# Minibinder design against an *Ahniella affigens* ester cyclase

Target sequence: MKTQSRWSHTLKRMLATCLAILGIGGMPCPGSASDHILEQNKALVRQVYEQGLSRGEFKVPYTSDFIGHGGNRTFDHAAGLAEAKGFRTAFPDLEARVDLILAEGDLVSARWTATGTNTGAAMGIPATGKRVQISGTAVFRIQDGAIAEEWTSGDNLGLMRQLGLLPAALTTPSPKEAAQR

Starting binder: MEKFTEEELIRMLDFIYIVIDDHNNPDEDASLFPGIMAMIDEQIEYLEEVAEQLEEQYEEILRAQ

Folding the sequences together gives this model.
Amino acid sequence: MKTQSRWSHTLKRMLATCLAILGIGGMPCPGSASDHILEQNKALVRQVYEQGLSRGEFKVPYTSDFIGHGGNRTFDHAAGLAEAKGFRTAFPDLEARVDLILAEGDLVSARWTATGTNTGAAMGIPATGKRVQISGTAVFRIQDGAIAEEWTSGDNLGLMRQLGLLPAALTTPSPKEAAQR
Amino acid sequence: MEKFTEEELIRMLDFIYIVIDDHNNPDEDASLFPGIMAMIDEQIEYLEEVAEQLEEQYEEILRAQ
């Protein structure tokens, strides 16, 4: 239908206009130009979670030599994207939000929380029907408006416990936590 | 460790052995989620201990049949 097509186009323009964050930084002074870059970098990283994971809108650019780190393993952009899509398949109602975000130099640090209901099955995780909430952190290195490197850590054992794929943890404080009390 | 039903034990043991196999054979075949698997690699001894305890419960159930 003609009207439906025009409405869809208008909606895209409105969303693009609402994301014109650069308008605030359009009158730079020395400190203002640096702050503008930091805000752009934070906005890129926020999009990874709140538009990518939450909505399936994977539009954040990555450098061709991107490398991700999770524990002792590394992954390239294609593997990270496949993992994000796998999470959305396993949890079709996935919502991820950035709770804290900091930037300094070319680094952005984010703390995130994700919730979802495991109604789908993906790559060895069965559809358990369980609702989960996990959190984690990631640090990103940004190069010329693109993600060049990522160090990520999430509560993966906690995720598996909430899914009933591992026993509930016995909640004995760690030796370090007990010593600090 | 709390007592689990047979269905719960099978589900947990199936998952844990997929993880252990991926850790011992880091080829493509058993990788679930690269980021998740990397984090679990550091907990492999814990997962092996959990599996041993769950197997004891499963064997008890089989003996009672």
């Amino acid at each position: 239908m003609k009207t439906q097509s025009r409405w869809s186009h208008t909606l895209k323009r409105m969303l693009a206009t609402c994301l014109a964050i650069l308008g605030i930084g359009g009158m730079p002074c020395p400190g203002s130009a640096s702050d503008h870059i930091l805000e752009q970098n934070k906005a890129l990283v926020r999009q990874v979670y709140e538009q990518g994971l939450s909505r399936g809108e994977f539009k954040v650019p990555y450098t061709s030599d991107f490398i991700g780190h999770g524990g002792n393993r590394t992954f390239d952009h294609a593997a990270g994207l496949a993992e994000a899509k796998g999470f959305r398949t396993a949890f079709p109602d996935l919502e991820a939000r950035v709770d804290l975000i900091l930037a300094e130099g070319d680094l952005v640090s984010a703390r995130w929380t994700a919730t979802g209901t495991n109604t789908g099955a993906a790559m060895g995780i069965p559809a358990t029907g369980k609702r989960v909430q996990i959190s984690g952190t990631a640090v990103f290195r940004i190069q010329d408006g693109a993600i060049a490197e990522e160090w990520t850590s999430g509560d993966n054992l906690g995720l598996m416990r909430q899914l009933g794929l591992l026993p509930a943890a016995l909640t004995t404080p760690s030796p370090k936590e007990a010593a600090q009390r | 460790m709390e007592k689990f039903t047979e269905e719960e034990l099978i589900r947990m043991l199936d998952f844990i052995y997929i993880v252990i196999d991926d850790h011992n054979n880091p080829d493509e075949d058993a990788s679930l989620f690269p980021g998740i698997m990397a984090m679990i690699d550091e907990q492999i001894e814990y997962l092996e201990e959990v599996a041993e305890q769950l197997e004891e419960q499963y064997e008890e159930i089989l003996r009672a049949q």

All structures and outcomes here were predicted computationally, and no binding was measured.

## Design 1

Binder Ile16, which packed on target Leu166, became Val; Phe33, against target Glu83 and Gly86, became Val; and Asp41, salt-bridged to target Arg73, became Glu. The design ranked lower than the starting sequence. Glu41 kept the bridge, but Val16 made only faint contact, Val33 traded Gly86 for target Met123, and binder Gly35 lost its hydrogen bond to Glu83. The smaller valines may have loosened the fit.

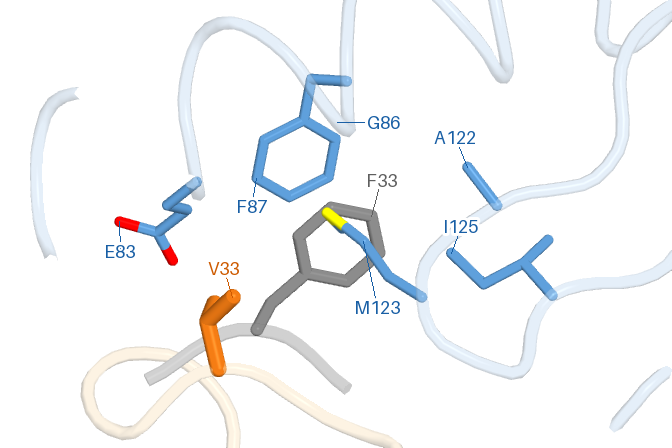
Phe33 to Val (old side chain gray, new orange) beside target Glu83, Gly86 and Met123 (blue). Only one of the repeated predictions is pictured each time, with dashes for its possible hydrogen bonds; the text follows the consensus of the predictions, so the two can differ.

## Design 2

The binder's helices took Glu6 to Lys and Ile61 to Val, at positions without steady target contact. Predicted affinity increased, and this became the parent sequence. Neither new residue engaged the target, so contacts did not explain the gain.

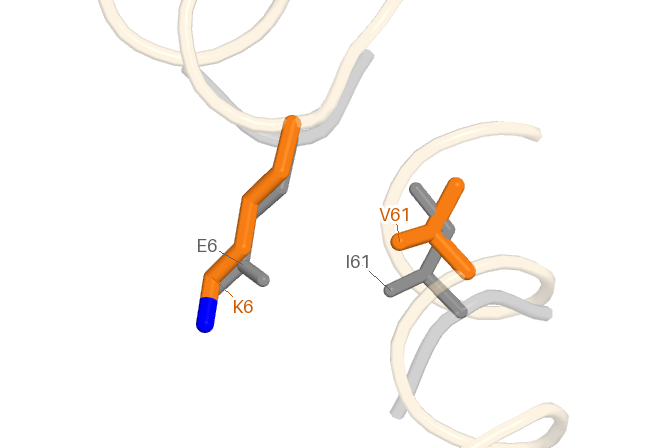
Glu6 to Lys and Ile61 to Val, with no target residue close enough to draw.

## Design 3

The binder loop took Pro34 to Tyr, Gly35 to Phe and Ile36 to Asn. Pro34 had rested on target Phe75, Ala79 and Glu83. The backbones of Gly35 and Ile36 had hydrogen-bonded to Glu83, with Ile36 also bonding to target Asn156 and packing on Phe87 and Trp112.

The design far outperformed its parent in silico and replaced it. In a shifted pose, Tyr34 reached target Ala82 and Met123, while Phe35 packed among Phe66, Phe75 and Thr152. Asn36 hydrogen-bonded to target Glu83 and Thr152 and paired backbones with Gly154. Its amide may have satisfied polar groups that isoleucine's side chain could not, though no edit was isolated.

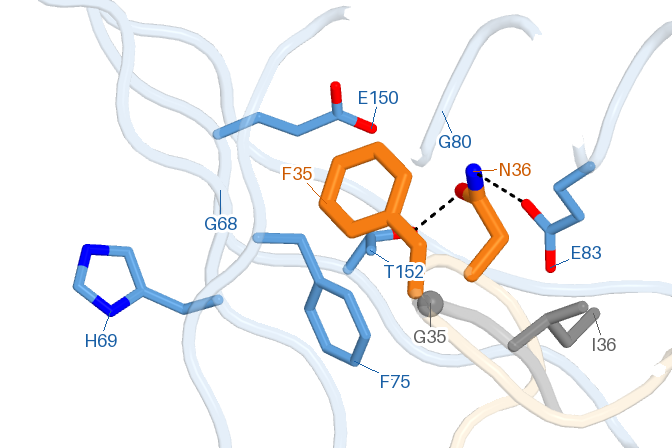
Ile36 to Asn and Gly35 to Phe among target Phe75, Glu83, Glu150 and Thr152.

## Design 4

The binder edits were Phe33 to Asn, Phe35 to Arg and Ala38 to Ser. Phe33 had no steady contact, Phe35 packed around target Phe75, and Ala38 lay on Gly70 and Phe75, its backbone bonded to Asn156. By the model, binding became less likely. The pose moved, Asn33 and Arg35 only skimmed the target, and Ser38 lay on target Ser153 without the Asn156 bond. The polar replacements may have unseated the loop.

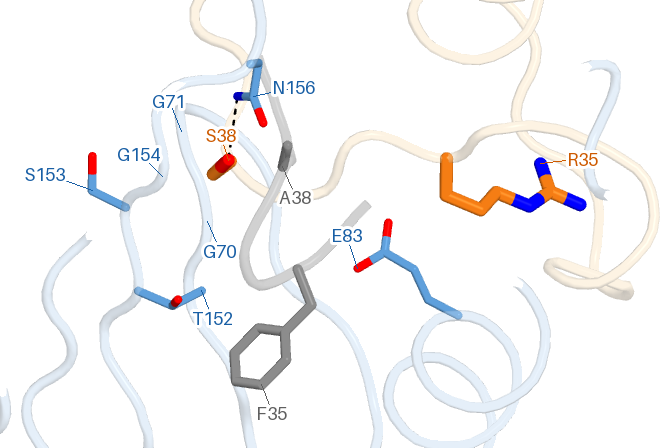
Phe35 to Arg and Ala38 to Ser near target Glu83, Ser153 and Asn156, with the old binder overlaid on the new pose.

## Design 5

Binder Tyr34 and Phe35, packed around target Glu83 and Phe75 respectively, returned to Pro and Gly. Ile40, on target Gly71 and Asn72, became Thr. This design ranked higher and became the parent sequence. Pro34 and Gly35 recovered their earlier contacts, binder Phe33 gained target Phe87, and Thr40 made only light contact. The aromatics at 34 and 35 were thus dispensable, suggesting that the retained Asn36 mattered in design 3.

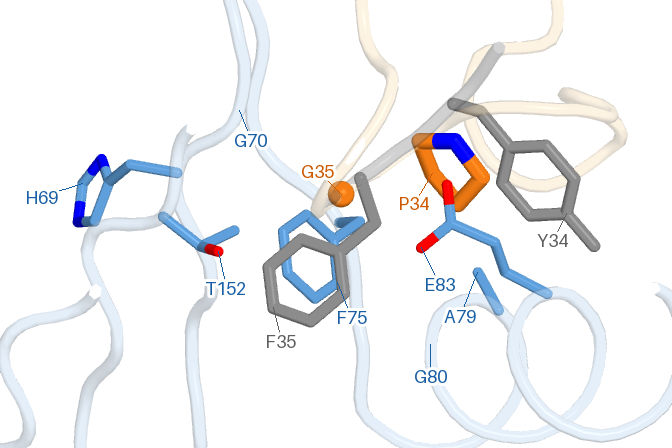
Phe35 to Gly and Tyr34 to Pro beside target Phe75, Ala79 and Glu83.

## Design 6

Binder Phe4, on target Pro167, became His, and Gly35, backbone-bonded to target Glu83, became Ser. Predicted affinity was about unchanged, and the parent stayed. His4 only brushed Pro167, while Ser35 kept the bond and added target Phe75. A small side chain apparently fitted there.

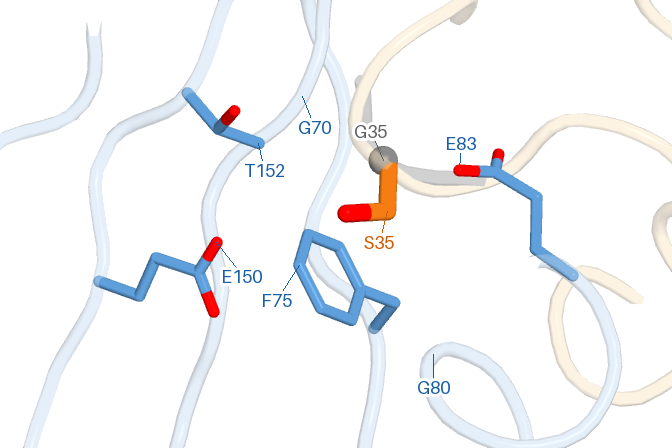
Gly35 to Ser near target Phe75 and Glu83.

## Design 7

Binder Thr40, grazing target Gly71 and Asn72, became Ser, and Gln43, hydrogen-bonded to target Asn156, became Glu. The design underperformed in silico. Ser40 still grazed Asn72 and Glu43 kept the bond, so contacts explained little. The added charge may have been costly near nonpolar target Leu157.

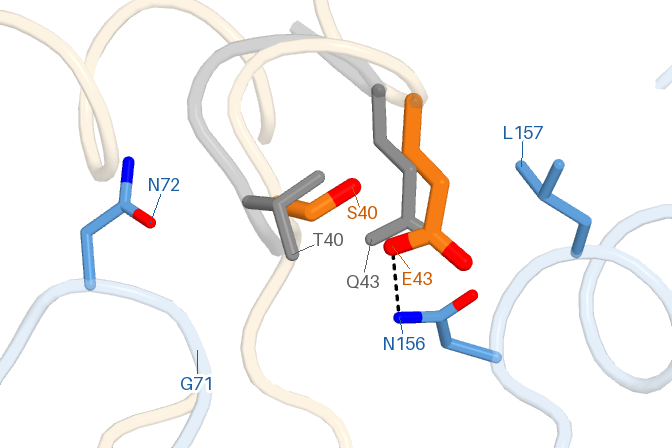
Gln43 to Glu and Thr40 to Ser with target Gly71, Asn72, Asn156 and Leu157.

## Design 8

The binder took Ser31 to Asn, Gln43 to Ser and Leu54 to Phe. The old residues had respectively brushed target Arg73, bonded to Asn156 and packed on Pro167. Predicted affinity fell sharply. Asn31 had no steady contact, and Ser43, probably too short, lost the bond. Phe54 stayed on Pro167, but binder Met12 came off it.

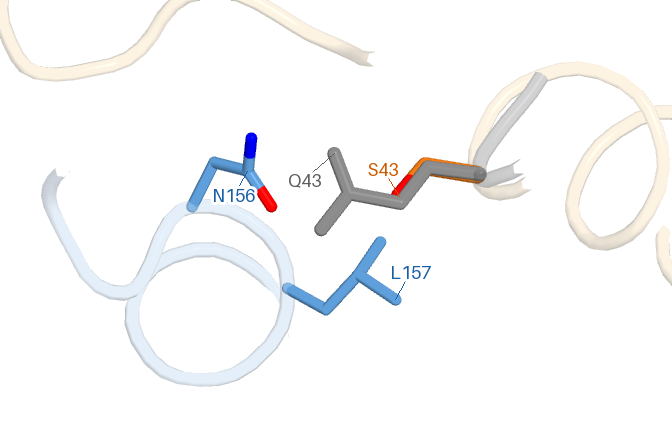
Gln43 to Ser beside target Asn156 and Leu157.

## Design 9

Binder Ile16, on target Leu166, became Trp; Thr40, near target Asn72, became His; and Tyr46, on target Leu157, became Gln. The model rated the design much less likely to bind. Trp16 spread over target Met160, Leu165 and Leu166, and His40 hydrogen-bonded to Asn72. However, binder Met12 left Leu166, and Met39, Gln46 and Leu47 were all off Leu157. Disrupted hydrophobic packing plausibly outweighed the additions.

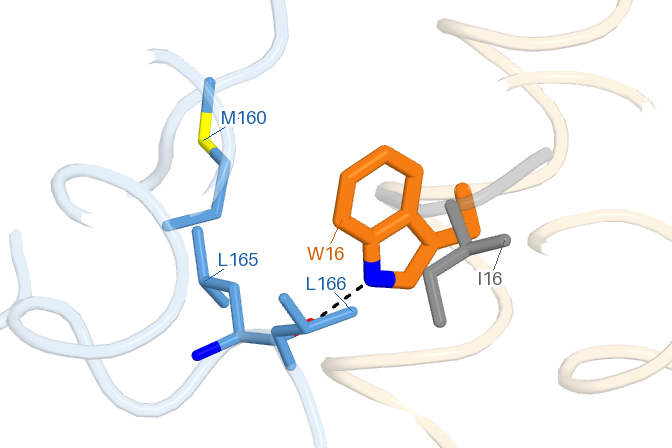
Ile16 to Trp against target Met160, Leu165 and Leu166.

## Design 10

The binder edits were Met1 to Thr, Pro34 to Lys and Leu54 to Tyr. Met1 had grazed target Pro167, Leu54 had packed on it, and Pro34 had lain on Phe75, Ala79 and Glu83. The result ranked lower. Thr1 lost contact, and Lys34 exchanged packing for a backbone bond to Glu83. Tyr54 bonded to target Leu165's backbone, but binder Phe4 and Met12 left Pro167. As in design 8, a ring at 54 may have crowded its neighbors.

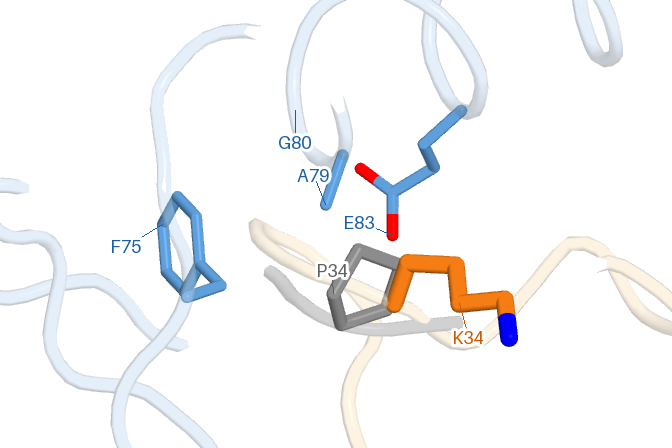
Pro34 to Lys near target Phe75, Ala79 and Glu83.

## Design 11

Binder Glu28, on target Arg73, became Lys; Gly35, bonded to target Glu83, became Pro; and Glu49, without steady contact, became Asp. A large decrease in predicted affinity followed. Asp49 bonded to target Ser174, but Lys28 disengaged and binder Phe33 left target Phe87 and Met123. Pro35 packed on target Phe75 and Glu83 without the bond. Proline lacks a backbone NH and restricts loop shape, either of which could have hurt.

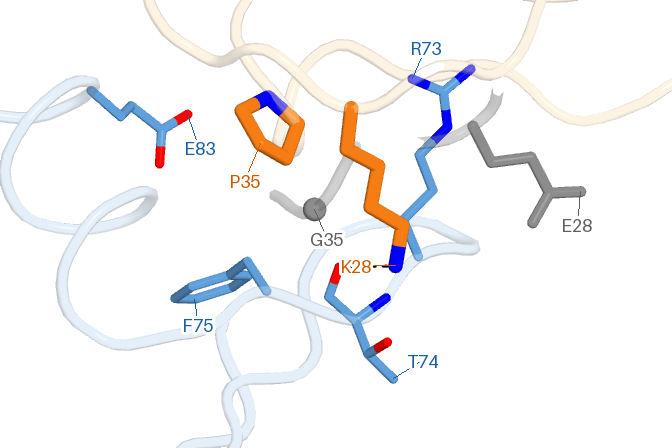
Gly35 to Pro and Glu28 to Lys near target Arg73, Phe75 and Glu83, with the old binder overlaid on the new pose.

## Design 12

Binder Asp22, backbone-bonded to target Arg73, became Met, and Pro34, on target Phe75, Ala79 and Glu83, became Val. The design ranked about level with the parent, which was kept. Met22 lost the bond, but binder His23 formed one with Arg73, perhaps compensating. Val34, compact like proline, stayed on Ala79 and Glu83.

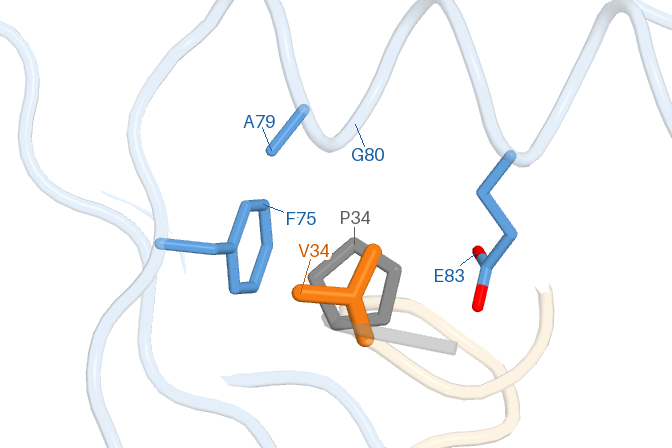
Pro34 to Val beside target Phe75, Ala79 and Glu83.

## Design 13

Binder Phe4, on target Pro167, became Trp, while Asp22 and Glu28, both contacting target Arg73, became Met and Gln. Binding was less likely by the model. Trp4 held Pro167, but Met22 had no steady contact and Gln28 merely brushed target Asp76. Giving up both Arg73 contacts without a substitute may have been responsible.

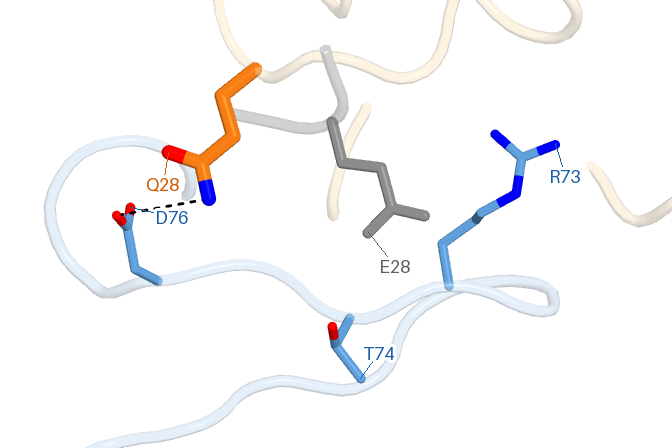
Glu28 to Gln near target Arg73, Thr74 and Asp76.

## Design 14

In the binder loop, Asp27, without steady contact, became Glu, and Leu32, on target Met123, became Met. The ranking hardly moved, and neither edit was kept. Glu27 stayed unengaged and Met32 packed on Met123, as suited such conservative swaps.

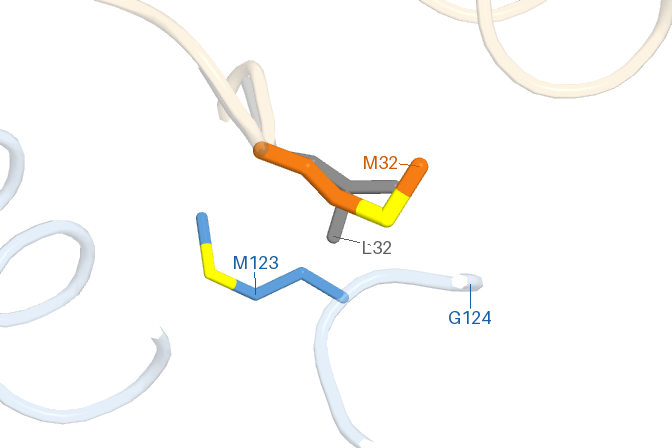
Leu32 to Met beside target Met123 and Gly124.

## Design 15

Binder Met12, on target Leu165, Leu166 and Pro167, became Ser, and Glu28, on target Arg73, became Arg. The design roughly matched the parent in silico, without replacing it. Ser12 bonded to Leu165's backbone, and binder Met1 and Glu2 settled on Pro167, possibly offsetting lost packing. Arg28 lay against Arg73 despite their like charges, suggesting that an acid was not essential there.

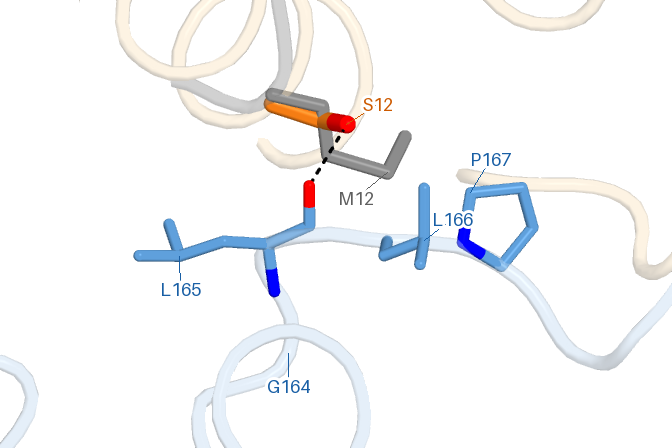
Met12 to Ser beside target Leu165, Leu166 and Pro167.

## Design 16

Binder Phe4, on target Pro167, became Arg, and Tyr46, on target Leu157, became Phe. Predicted affinity decreased. Phe46 kept Leu157 and added target Leu170, but Arg4 made only glancing contact, and binder Ile16 and Leu47 left target Leu166. Thinner coverage of this nonpolar patch may have contributed.

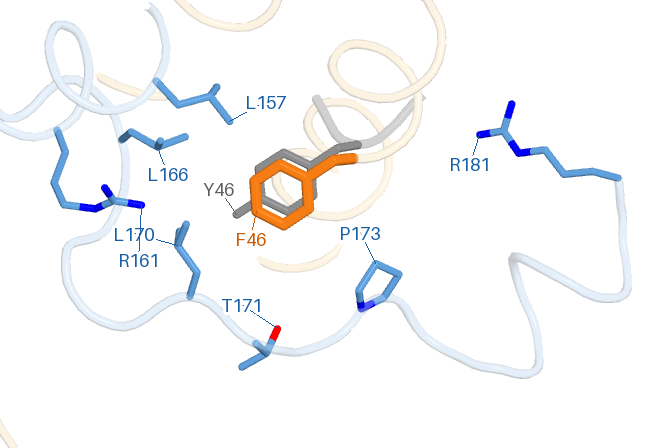
Tyr46 to Phe among target Leu157, Arg161, Leu166 and Leu170.

## Design 17

Binder Met39, on target Asn156 and Leu157, and Tyr46, also on Leu157, both became Phe. The design ranked about the same, so the parent stood. Phe39 added target Met160, and Phe46 added Leu166 and Leu170, perhaps balancing the departure of binder Ile16 and Leu47 from Leu166. Either Arg4 had been the liability in design 16, or Phe39 compensated here.

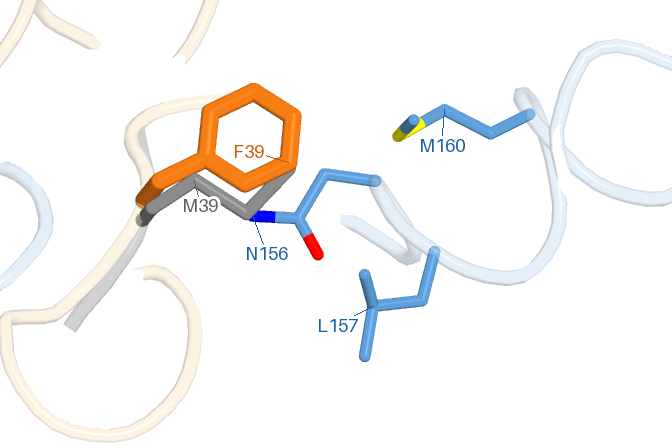
Met39 to Phe against target Asn156, Leu157 and Met160.

## Final sequence

Design 5 was the best overall and ranked far above the start, with a confidently predicted interface. It carried Glu6 to Lys, Ile61 to Val, Ile36 to Asn and Ile40 to Thr.

Final binder: MEKFTKEELIRMLDFIYIVIDDHNNPDEDASLFPGNMAMTDEQIEYLEEVAEQLEEQYEEVLRAQ

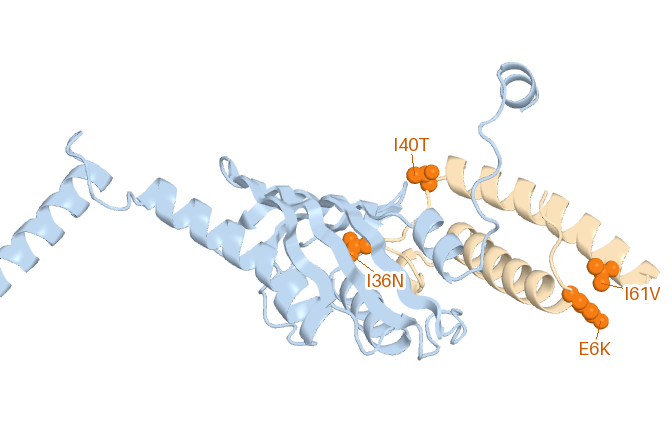
The final complex, with the target pale blue, the binder pale orange and side chains that differ from the start as orange spheres.

## What the predictions favored

Edits came in groups, so these preferences are inferences. The predictions favored a binder loop with Asn36 hydrogen-bonded to target Glu83, Thr152 and Gly154. Before it, they favored a compact nonpolar residue at 34 (Pro or Val) and a small one at 35 (Gly or Ser) whose backbone could bond to Glu83. Binder Leu32, Phe33 and Met37 supplied hydrophobic packing around target Phe87 and Met123, while Ala38's backbone and the neutral amide of Gln43 bonded to target Asn156.

Nonpolar binder side chains at 4, 12, 15, 16, 39, 46, 47, 50 and 54 covered the target patch of Leu157, Met160 and Leu165 through Pro167, though Ser12 was tolerated. Some contact with target Arg73 also appeared useful.

The predictions argued against Pro or Arg at binder position 35, Ser or Glu at 43, aromatics at 54, Val or Trp at 16, and new contacts gained at the expense of packing on target Leu157 and Leu166.